Researcher: The target is a phosphotyrosine protein phosphatase I domain-containing protein from bacteria, and the sequence may be only one domain of it. The starting binder is a nanobody.
Target sequence: MNVLFLCTGNSCRSIYAEALFNHLTETRHRAWSAGSQPASEVNPLTLIWLEKAGISTRGLASKSWDELEVTPDVVITVCDDAAGEACPLFLGKAVKAHWGVPDPSRAEGSETEIEAAFTGTFGALRRRIEAMLSLPLDRLSDDALRQNLEEIHQYASREETPHGDTP
Starting binder: QVQLQESGGGLVQPGGSLRLSCAASGSNIRNLFVGWYRQVPGKERELVATILSDGDTIFADSARGRFTISRGNAKNTVYLQMNNLKPEDTAVYYCWSYGFSPNRKETWGQGTQVTVSS

Predicted structure:
Amino acid sequence: MNVLFLCTGNSCRSIYAEALFNHLTETRHRAWSAGSQPASEVNPLTLIWLEKAGISTRGLASKSWDELEVTPDVVITVCDDAAGEACPLFLGKAVKAHWGVPDPSRAEGSETEIEAAFTGTFGALRRRIEAMLSLPLDRLSDDALRQNLEEIHQYASREETPHGDTP
Amino acid sequence: QVQLQESGGGLVQPGGSLRLSCAASGSNIRNLFVGWYRQVPGKERELVATILSDGDTIFADSARGRFTISRGNAKNTVYLQMNNLKPEDTAVYYCWSYGFSPNRKETWGQGTQVTVSS
């Protein structure tokens, strides 16, 4: 199964998701990442947080989705649409899901506040990826996979919201 | 503008030690993410070590247990102590910093060559 993690810049969130997925998965599943408006390079703090987690940073690069040589089976967007970030639309054949998470590369403040932003977003991505990799990915139909991916995000989002049950 | 000036590289025999120094100017090192990278010709630059604001250190697996990183606040300097050096540690070593908001800029030193017995 070929999984594409997609965001605008491909410098932080989608890079982390690619690296984590490939770190945790069995050999027949593989992830890539790309951006609709790729940055000039991977954010240095993305690489630091991957090293902190013991995850290989080898071969990670910011790239356009137009440069991919693989046809994805699954496309997961990670842009934060709740914060008004525009999300790219992938028009190819693939199972599509949206796992919107905050962009830590735009965090401001002290070193501690920036560290908290990275820890928070990468923890959110890790929870979703671990849940996805617990699924029988090679036995699910496209519709079942889509539903499971949506449910993973809905459940994780409720747990991450302090008071998500009431307005 | 942050500037980084490296020193302490050179030729050493296997099992030997070197101490690299990186003097920073233009900002206090406590206001920067700081660390060391290295590059072997034909390969990507790779992290060696970094030190976070709370004193936590992050090491690449190849450096863990042999290298230590520290800050010398009085001299605005970051140190990399490299012990039990191996031929595979031969590389150009770069001091690195990354500024906090609003100046989220990456800054590199000039690089210093470390050669462990050819």
Where does the binder sit, and what kind of evidence is this?

Modeller: It sits on a helix running from target Pro44 to Lys52, on the nearby loop at Glu108 to Ser110, and on the helix that follows, with Glu111 and Ile114. The surface mixes greasy residues (Leu45, Ile48, Trp49) with many acidic ones. Structures and outcomes alike are computed, not measured: each verdict is a prediction taken from a model's own scoring of the interface. Residues are numbered sequentially along each chain, not by an antibody scheme.

Researcher: My supervisor wants the first step checked: Asp56Asn, in CDR2. Asp56 only comes near target Lys52. Is this version predicted to be a better binder than the starting design?

Modeller: No, the two are predicted to be on par, so the starting design remains the best design so far. Asn56 has no steady contact with the target, while binder Ser53 gains a hydrogen bond to target Glu111. The original charge pairing with Lys52 was probably too loose to matter much.

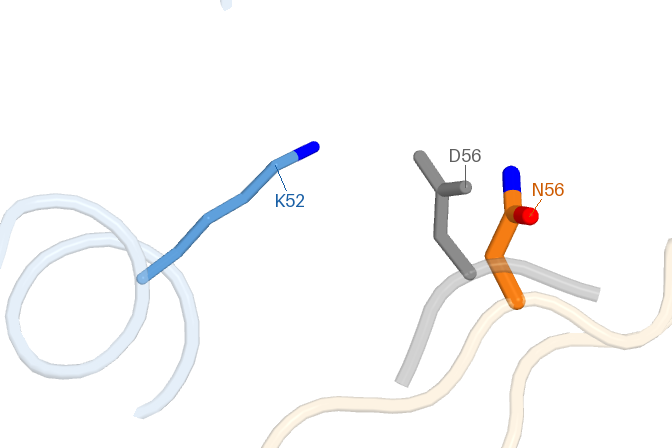
Close-up of Asp56Asn near target Lys52, with the old side chain in gray, the new one in orange and the target in blue. These views use one predicted model apiece and draw its polar contacts as dashes; only those that persist from model to model count as bonds in the text.

Researcher: Next is Ile58Gly, also in CDR2. Ile58 packs against target Glu51 and Lys52. What consequence does the model expect for binding?

Modeller: Binding is predicted to become weaker, and the substitution is dropped. The model settles on no reliable pose, so the new contacts can't be read. A plausible reason is that glycine has no side chain to replace the greasy surface isoleucine offered.

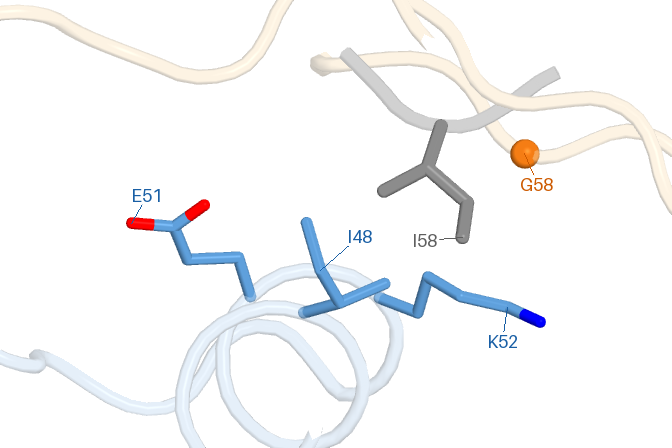
Close-up of Ile58Gly beside target Ile48, Glu51 and Lys52.

Researcher: True or false: Ile58Val, at that same position, strengthens predicted binding?

Modeller: True, and by a large margin in the prediction. Val58 is carried forward in the new best design so far. It packs on target Ile48 as well as Glu51 and Lys52. Binder Tyr98 gains a hydrogen bond to target Asn43, though binder Leu47 loses its packing on target Ile48. The smaller branched side chain may simply fit better here, but these modest changes don't fully account for so large a gain.

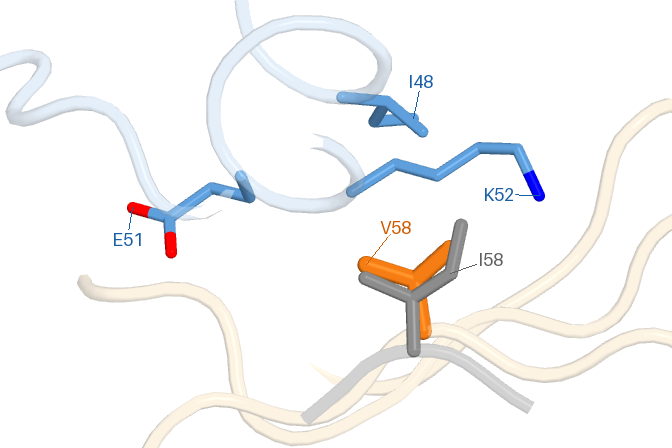
Close-up of Ile58Val beside target Ile48, Glu51 and Lys52.

Researcher: Ser53Thr is another CDR2 step. In the current model Ser53 packs on target Glu111, its backbone hydrogen-bonds to Glu111 and Glu115, and its side chain hydrogen-bonds to Glu115. Should the substitution be avoided?

Modeller: In this design, yes: predicted binding drops sharply, and Ser53 stays. Thr53 keeps only the packing on Glu111. Elsewhere, the binder loses Leu52's packing on target Trp49, Arg71's salt bridge with Glu111 and Tyr98's hydrogen bond to Asn43. Threonine's extra bulk may be hard to fit in this pose.

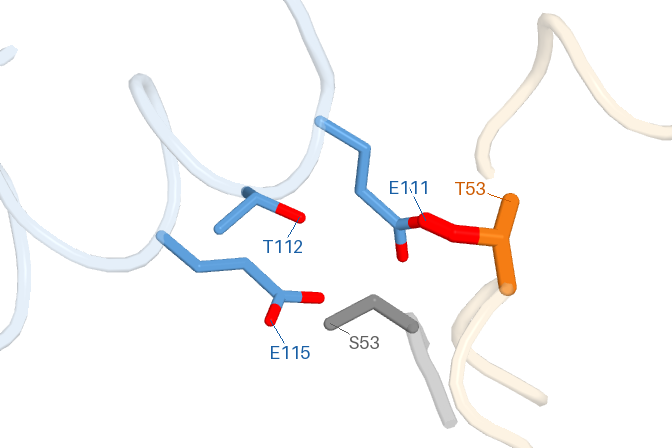
Close-up of Ser53Thr near target Glu111, Thr112 and Glu115.

Researcher: How would you describe the predicted impact of Pro102Ala, in CDR3? Pro102 has no steady contact with the target.

Modeller: Negligible, most likely, so the best design so far is unchanged. Ala102 makes no steady contact either. Binder Ser101 gains a hydrogen bond to the backbone of target Gly109, while Tyr98 loses the one to Asn43. A side chain that doesn't meet the target probably has little direct say in binding.

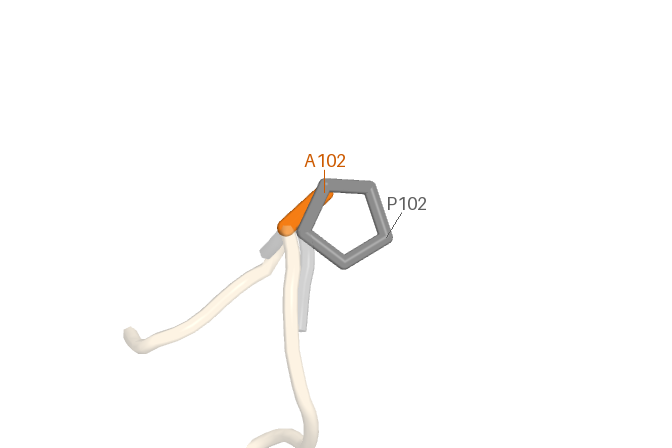
Close-up of Pro102Ala, with no target residue near enough to be drawn.

Researcher: Excuse the basic question, but what does Glu106Gln do to predicted affinity? Glu106, in CDR3, packs on target Pro44 but lies close to Glu41, which carries the same charge.

Modeller: It is predicted to raise affinity, and Gln106 joins Val58 in the new best design so far. Gln106 itself only grazes Glu41 and Pro44, but the pose shifts. Binder Tyr37 now packs on Pro44 and hydrogen-bonds to its backbone. Phe33 gains Trp49 and gives up Ile114 and Glu115, and Leu52 leaves Trp49. The likely benefit is removing a negative charge that faced another.

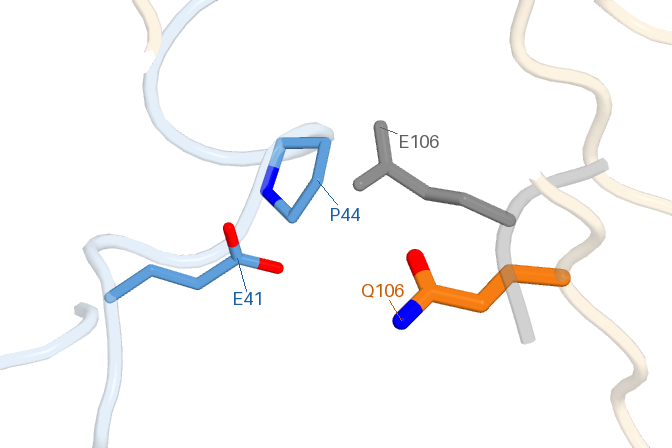
Close-up of Glu106Gln near target Glu41 and Pro44.

Researcher: Phe100Leu is a CDR3 step, and Phe100 packs on target Ser110, Glu111 and Ile114. Is the leucine version predicted to bind better than the best design so far?

Modeller: No, it is predicted to be a far poorer binder, and Phe100 stays. Leu100 still packs on the same three residues, so its own contacts don't explain the size of the drop. Binder Tyr37 does lose both contacts with Pro44, and Phe33 moves from Trp49 back to Ile114 and Glu115. Leucine lacks the flat aromatic ring, which may matter here.

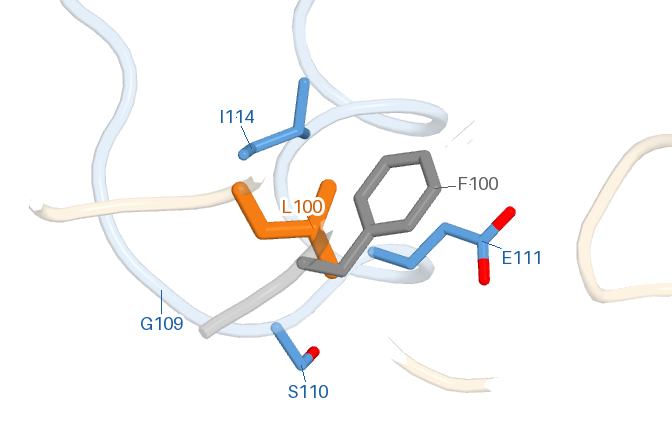
Close-up of Phe100Leu near target Gly109, Ser110, Glu111 and Ile114.

Researcher: Now three at once: Ser53Ala/Val58Leu/Pro102Gly. Ser53 currently hydrogen-bonds to target Glu111, Val58 packs on Ile48, Glu51 and Lys52, and Pro102 has no steady contact. What is the expected consequence for binding?

Modeller: Binding is predicted to become much weaker, so none of the three is kept. Ala53 packs on Glu111 and Glu115, with a backbone hydrogen bond to Glu115. Leu58 loses Lys52, and Gly102 touches nothing steadily. The pose also shifts, costing binder Tyr37 its contacts with target Pro44 and Leu47. The larger leucine may fit less well at 58, but the trio can't be separated.

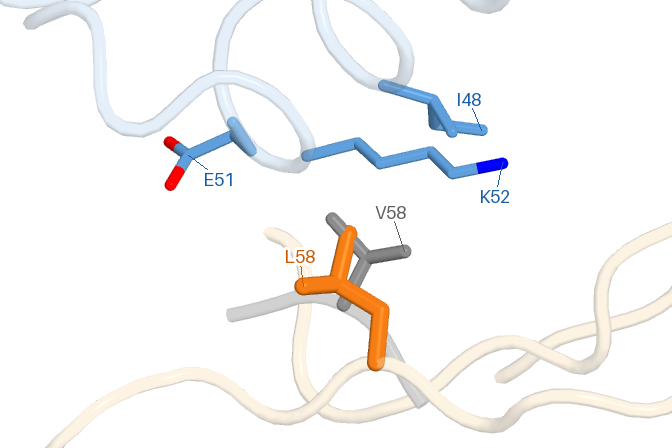
Close-up of Val58Leu, from the triple substitution, beside target Ile48, Glu51 and Lys52.

Researcher: True or false: Leu52Gln/Phe59Tyr/Tyr98Gln strengthens predicted binding? Leu52 lies near target Ile48 and Lys52, Phe59 lies near Glu51, and Tyr98 packs on Leu45.

Modeller: False; binding is predicted to get weaker, and the best design so far stands. Gln52 does gain contacts, packing on Trp49 and hydrogen-bonding to Lys52 and Glu115. Tyr59 changes little, while Gln98 merely skims Leu45. Salt bridges from binder Arg45 to target Glu41 and from binder Asp61 to target Arg58 disappear, as does Val58's packing on Ile48. Swapping an aromatic for a polar chain beside Leu45 may contribute, though no one substitution can be blamed.

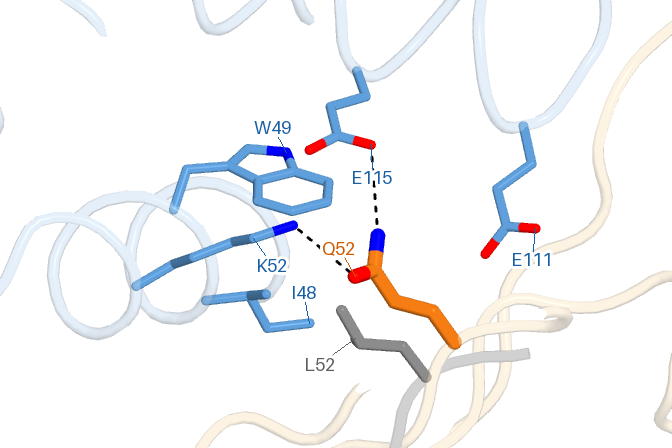
Close-up of Leu52Gln, from the triple substitution, near target Ile48, Trp49, Lys52, Glu111 and Glu115.

Researcher: Should Trp96Leu be avoided? Trp96, in CDR3, packs on target Pro44, Leu45 and Ile48.

Modeller: Yes, predicted binding drops heavily, and Trp96 is retained. Leu96 reaches only Pro44. Binder Tyr37 also loses target Leu47, and Asp61 loses its salt bridge with Arg58. Leucine is probably too small to cover the greasy patch that tryptophan spans.

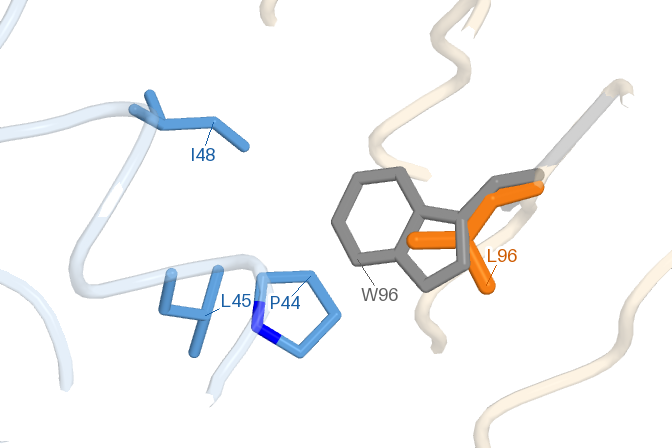
Close-up of Trp96Leu near target Pro44, Leu45 and Ile48.

Researcher: Back to position 56 with Asp56Ser. In the current model Asp56 forms a salt bridge with target Lys52. How would you describe the predicted impact?

Modeller: Negligible, most likely, and Asp56 stays. Ser56 has no steady contact with the target, so the salt bridge is gone. Binder Asp61 also loses a hydrogen bond to the target's own Ser56, but is no longer close to the like-charged Glu51. As with asparagine earlier, the charge at 56 seems to add little.

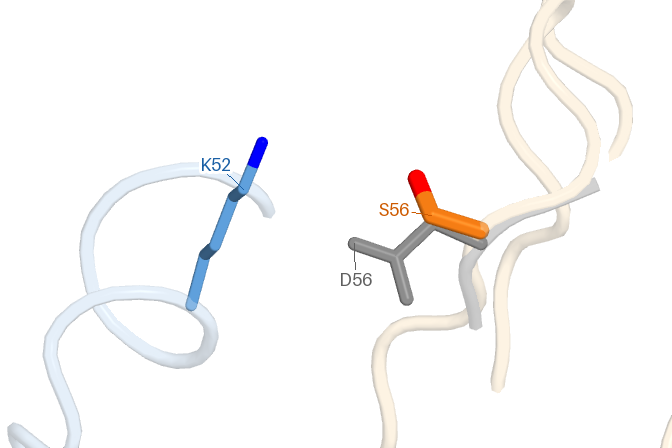
Close-up of Asp56Ser near target Lys52.

Researcher: Ser53Thr comes up again, now with Val58 and Gln106 both in place. Ser53 hydrogen-bonds to target Glu111. What does the substitution do to predicted affinity this time?

Modeller: It leaves predicted affinity alone, so the best design so far doesn't change. Thr53 keeps the hydrogen bond to Glu111 and adds packing on it. The same substitution looked very costly before Gln106 came in. The shifted pose probably has more room for threonine.

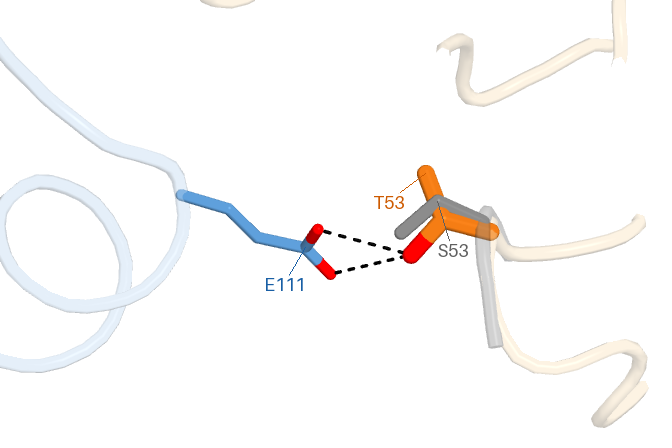
Close-up of Ser53Thr in the later design, near target Glu111.

Researcher: The next step is Phe33Tyr/Gly99Asp/Arg104Asn. Phe33, in CDR1, packs on target Leu45, Trp49 and Glu111. In CDR3, Gly99 has no steady contact, and Arg104 hydrogen-bonds to the backbone of Ser105 and Ala107. Is the triple version predicted to be the better binder?

Modeller: Yes, it is predicted to be better, and all three are carried forward in the new best design so far. Tyr33 gives up Trp49 but keeps Leu45 and Glu111, adding a hydrogen bond to Glu111. Asp99 still touches nothing steadily. Asn104 packs on Glu108 and hydrogen-bonds to the backbone of Gly109, and binder Leu52 now packs on Lys52. Tyrosine's hydroxyl is a plausible help beside an acidic residue, but the gain belongs to the group.

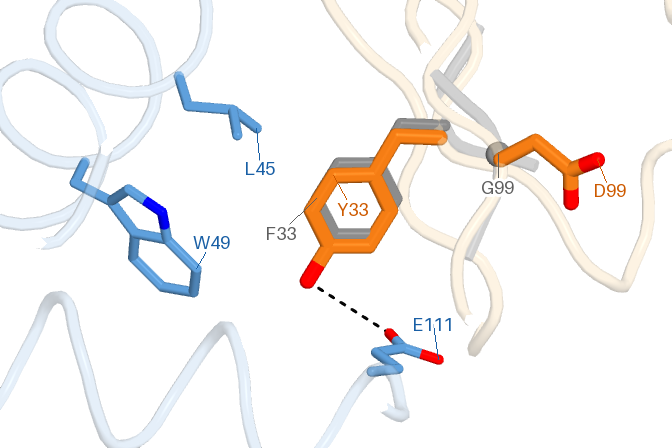
Close-up of Phe33Tyr and Gly99Asp, from the triple substitution, near target Leu45, Trp49 and Glu111.

Researcher: What consequence is predicted for Trp96Ile? Trp96 still packs on target Pro44, Leu45 and Ile48.

Modeller: Binding is predicted to become far weaker, so Trp96 stays. Ile96 keeps only Pro44. Binder Tyr37 loses its hydrogen bond to the Pro44 backbone, binder Leu47 loses Ile48, and Leu52 loses Lys52. As with leucine, the side chain is probably too small for the patch.

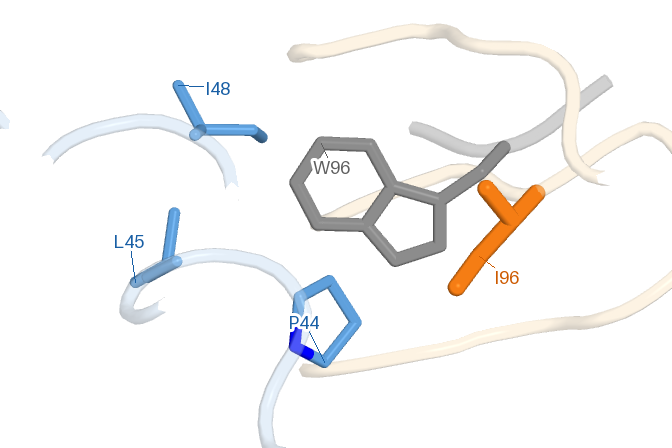
Close-up of Trp96Ile near target Pro44, Leu45 and Ile48.

Researcher: True or false: Ser53Gly improves predicted binding? Ser53 hydrogen-bonds to target Glu111 through its side chain.

Modeller: False; binding is predicted to be essentially unchanged, and Ser53 is kept. Gly53 hydrogen-bonds to Glu111 through its backbone instead, which may make up for the missing side chain. Binder Asp54 does end up close to the like-charged Glu111.

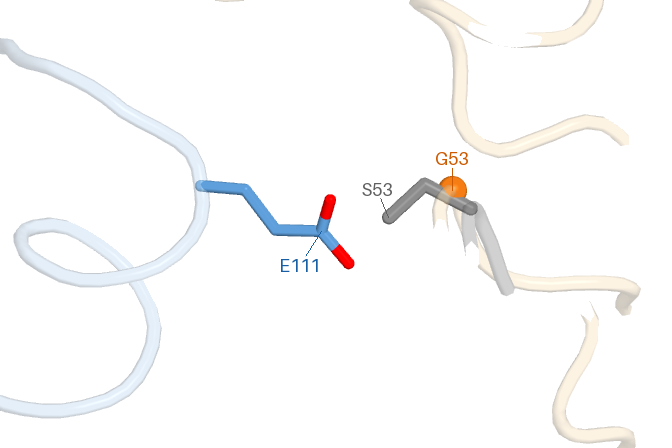
Close-up of Ser53Gly near target Glu111.

Researcher: Should Val34Ile/Ser53Thr/Pro102Ala be avoided? Val34, in CDR1, and Pro102 have no steady contact with the target, and Ser53 has its hydrogen bond to Glu111.

Modeller: Not necessarily; the set is predicted to be neutral, and the best design so far stands. Thr53 keeps the hydrogen bond and packs on Glu111, while Ile34 and Ala102 stay out of contact. Binder Tyr33 switches its hydrogen bond from Glu111 to Glu115 and loses its packing on Glu111, and Phe100 loses Ser110. The likeliest reading is that small rearrangements cancel out.

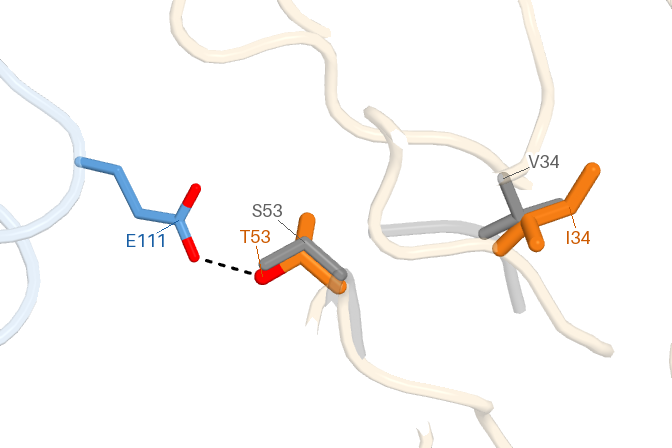
Close-up of Val34Ile and Ser53Thr, from the triple substitution, near target Glu111.

Researcher: How would you describe the predicted impact of Tyr33Lys/Val58Glu/Asn104Ser? Tyr33 packs on target Leu45 and Glu111 and hydrogen-bonds to Glu111. Val58 packs on Ile48, Glu51 and Lys52. Asn104 packs on Glu108 and hydrogen-bonds to the Gly109 backbone.

Modeller: Strongly negative, most likely, and all three are rejected. The model finds no pose it can trust, so no new contacts can be described. Putting a negative charge at 58, where valine sat against Glu51, is one plausible problem, but the shares of the three can't be told apart.

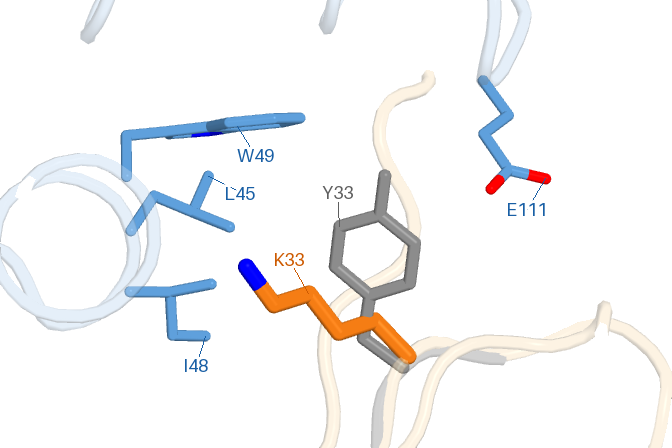
Close-up of Tyr33Lys, from the triple substitution, laid onto the earlier design's pose near target Leu45, Ile48, Trp49 and Glu111.

Researcher: And what does Tyr33Phe/Ser53Leu/Tyr98Met do to predicted affinity? Tyr33 and Ser53 both hydrogen-bond to target Glu111, and Tyr98 packs on Leu45.

Modeller: It is predicted to reduce affinity, so the best design so far is unchanged. Phe33 regains Trp49 and Met98 adds Ile114, but Phe33 and Leu53 keep only packing on Glu111. Binder Ser101 also loses its backbone hydrogen bond and packing with Gly109. Losing polar partners for a charged residue may outweigh the extra greasy contact, though the three changes came together.

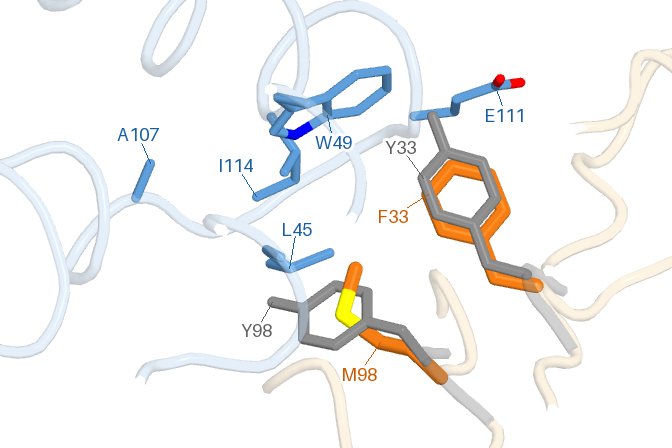
Close-up of Tyr33Phe and Tyr98Met, from the triple substitution, near target Leu45, Trp49, Ala107, Glu111 and Ile114.

Researcher: Which design is the overall best, then?

Modeller: It is the one carrying Phe33Tyr/Ile58Val/Gly99Asp/Arg104Asn/Glu106Gln, predicted to bind far better than the starting design, with a confidently modelled interface.
Final design: QVQLQESGGGLVQPGGSLRLSCAASGSNIRNLYVGWYRQVPGKERELVATILSDGDTVFADSARGRFTISRGNAKNTVYLQMNNLKPEDTAVYYCWSYDFSPNNKQTWGQGTQVTVSS

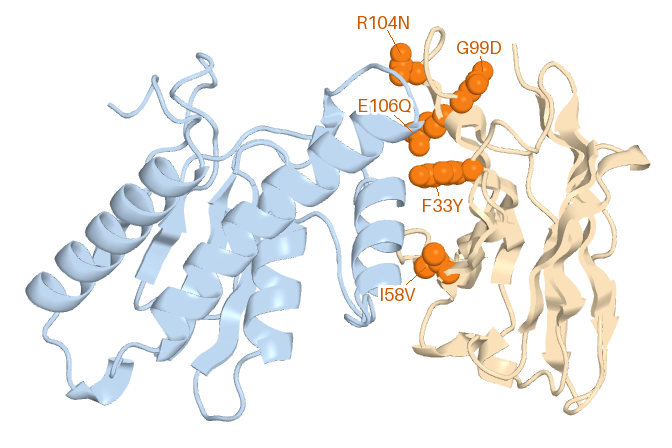
The whole final complex, with the target in pale blue, the binder in pale orange and the side chains that differ from the start as orange spheres.

Researcher: What does this target want from a binder?

Modeller: The predictions favor large aromatics on its greasy patches. Trp96 covers Pro44, Leu45 and Ile48, and both smaller replacements look very costly. Phe100, against Ser110, Glu111 and Ile114, also looks much better than leucine. Tyr98 on Leu45 is probably worth keeping, though it was only ever changed alongside other residues.

Position 58 favors a small, branched, greasy side chain. Valine beats isoleucine, and glycine is worse than isoleucine; leucine and glutamate appear only in losing groups.

The many acidic residues favor neutral or hydrogen-bonding partners. Gln106 beats a glutamate facing Glu41, and Tyr33 beside Glu111 looks helpful, as does Asn104 at the Gly109 backbone, though neither was tested alone. Position 53 is tolerant in the later pose, where serine, threonine and glycine rank alike, but threonine looked poor in the earlier one. Positions 56 and 102 seem to matter little to the substitutions tried.

What to avoid, then, is shrinking the aromatics at 96 and 100, emptying position 58, and placing negative charge against the target's own acids. Whether any of these designs really binds is still unknown.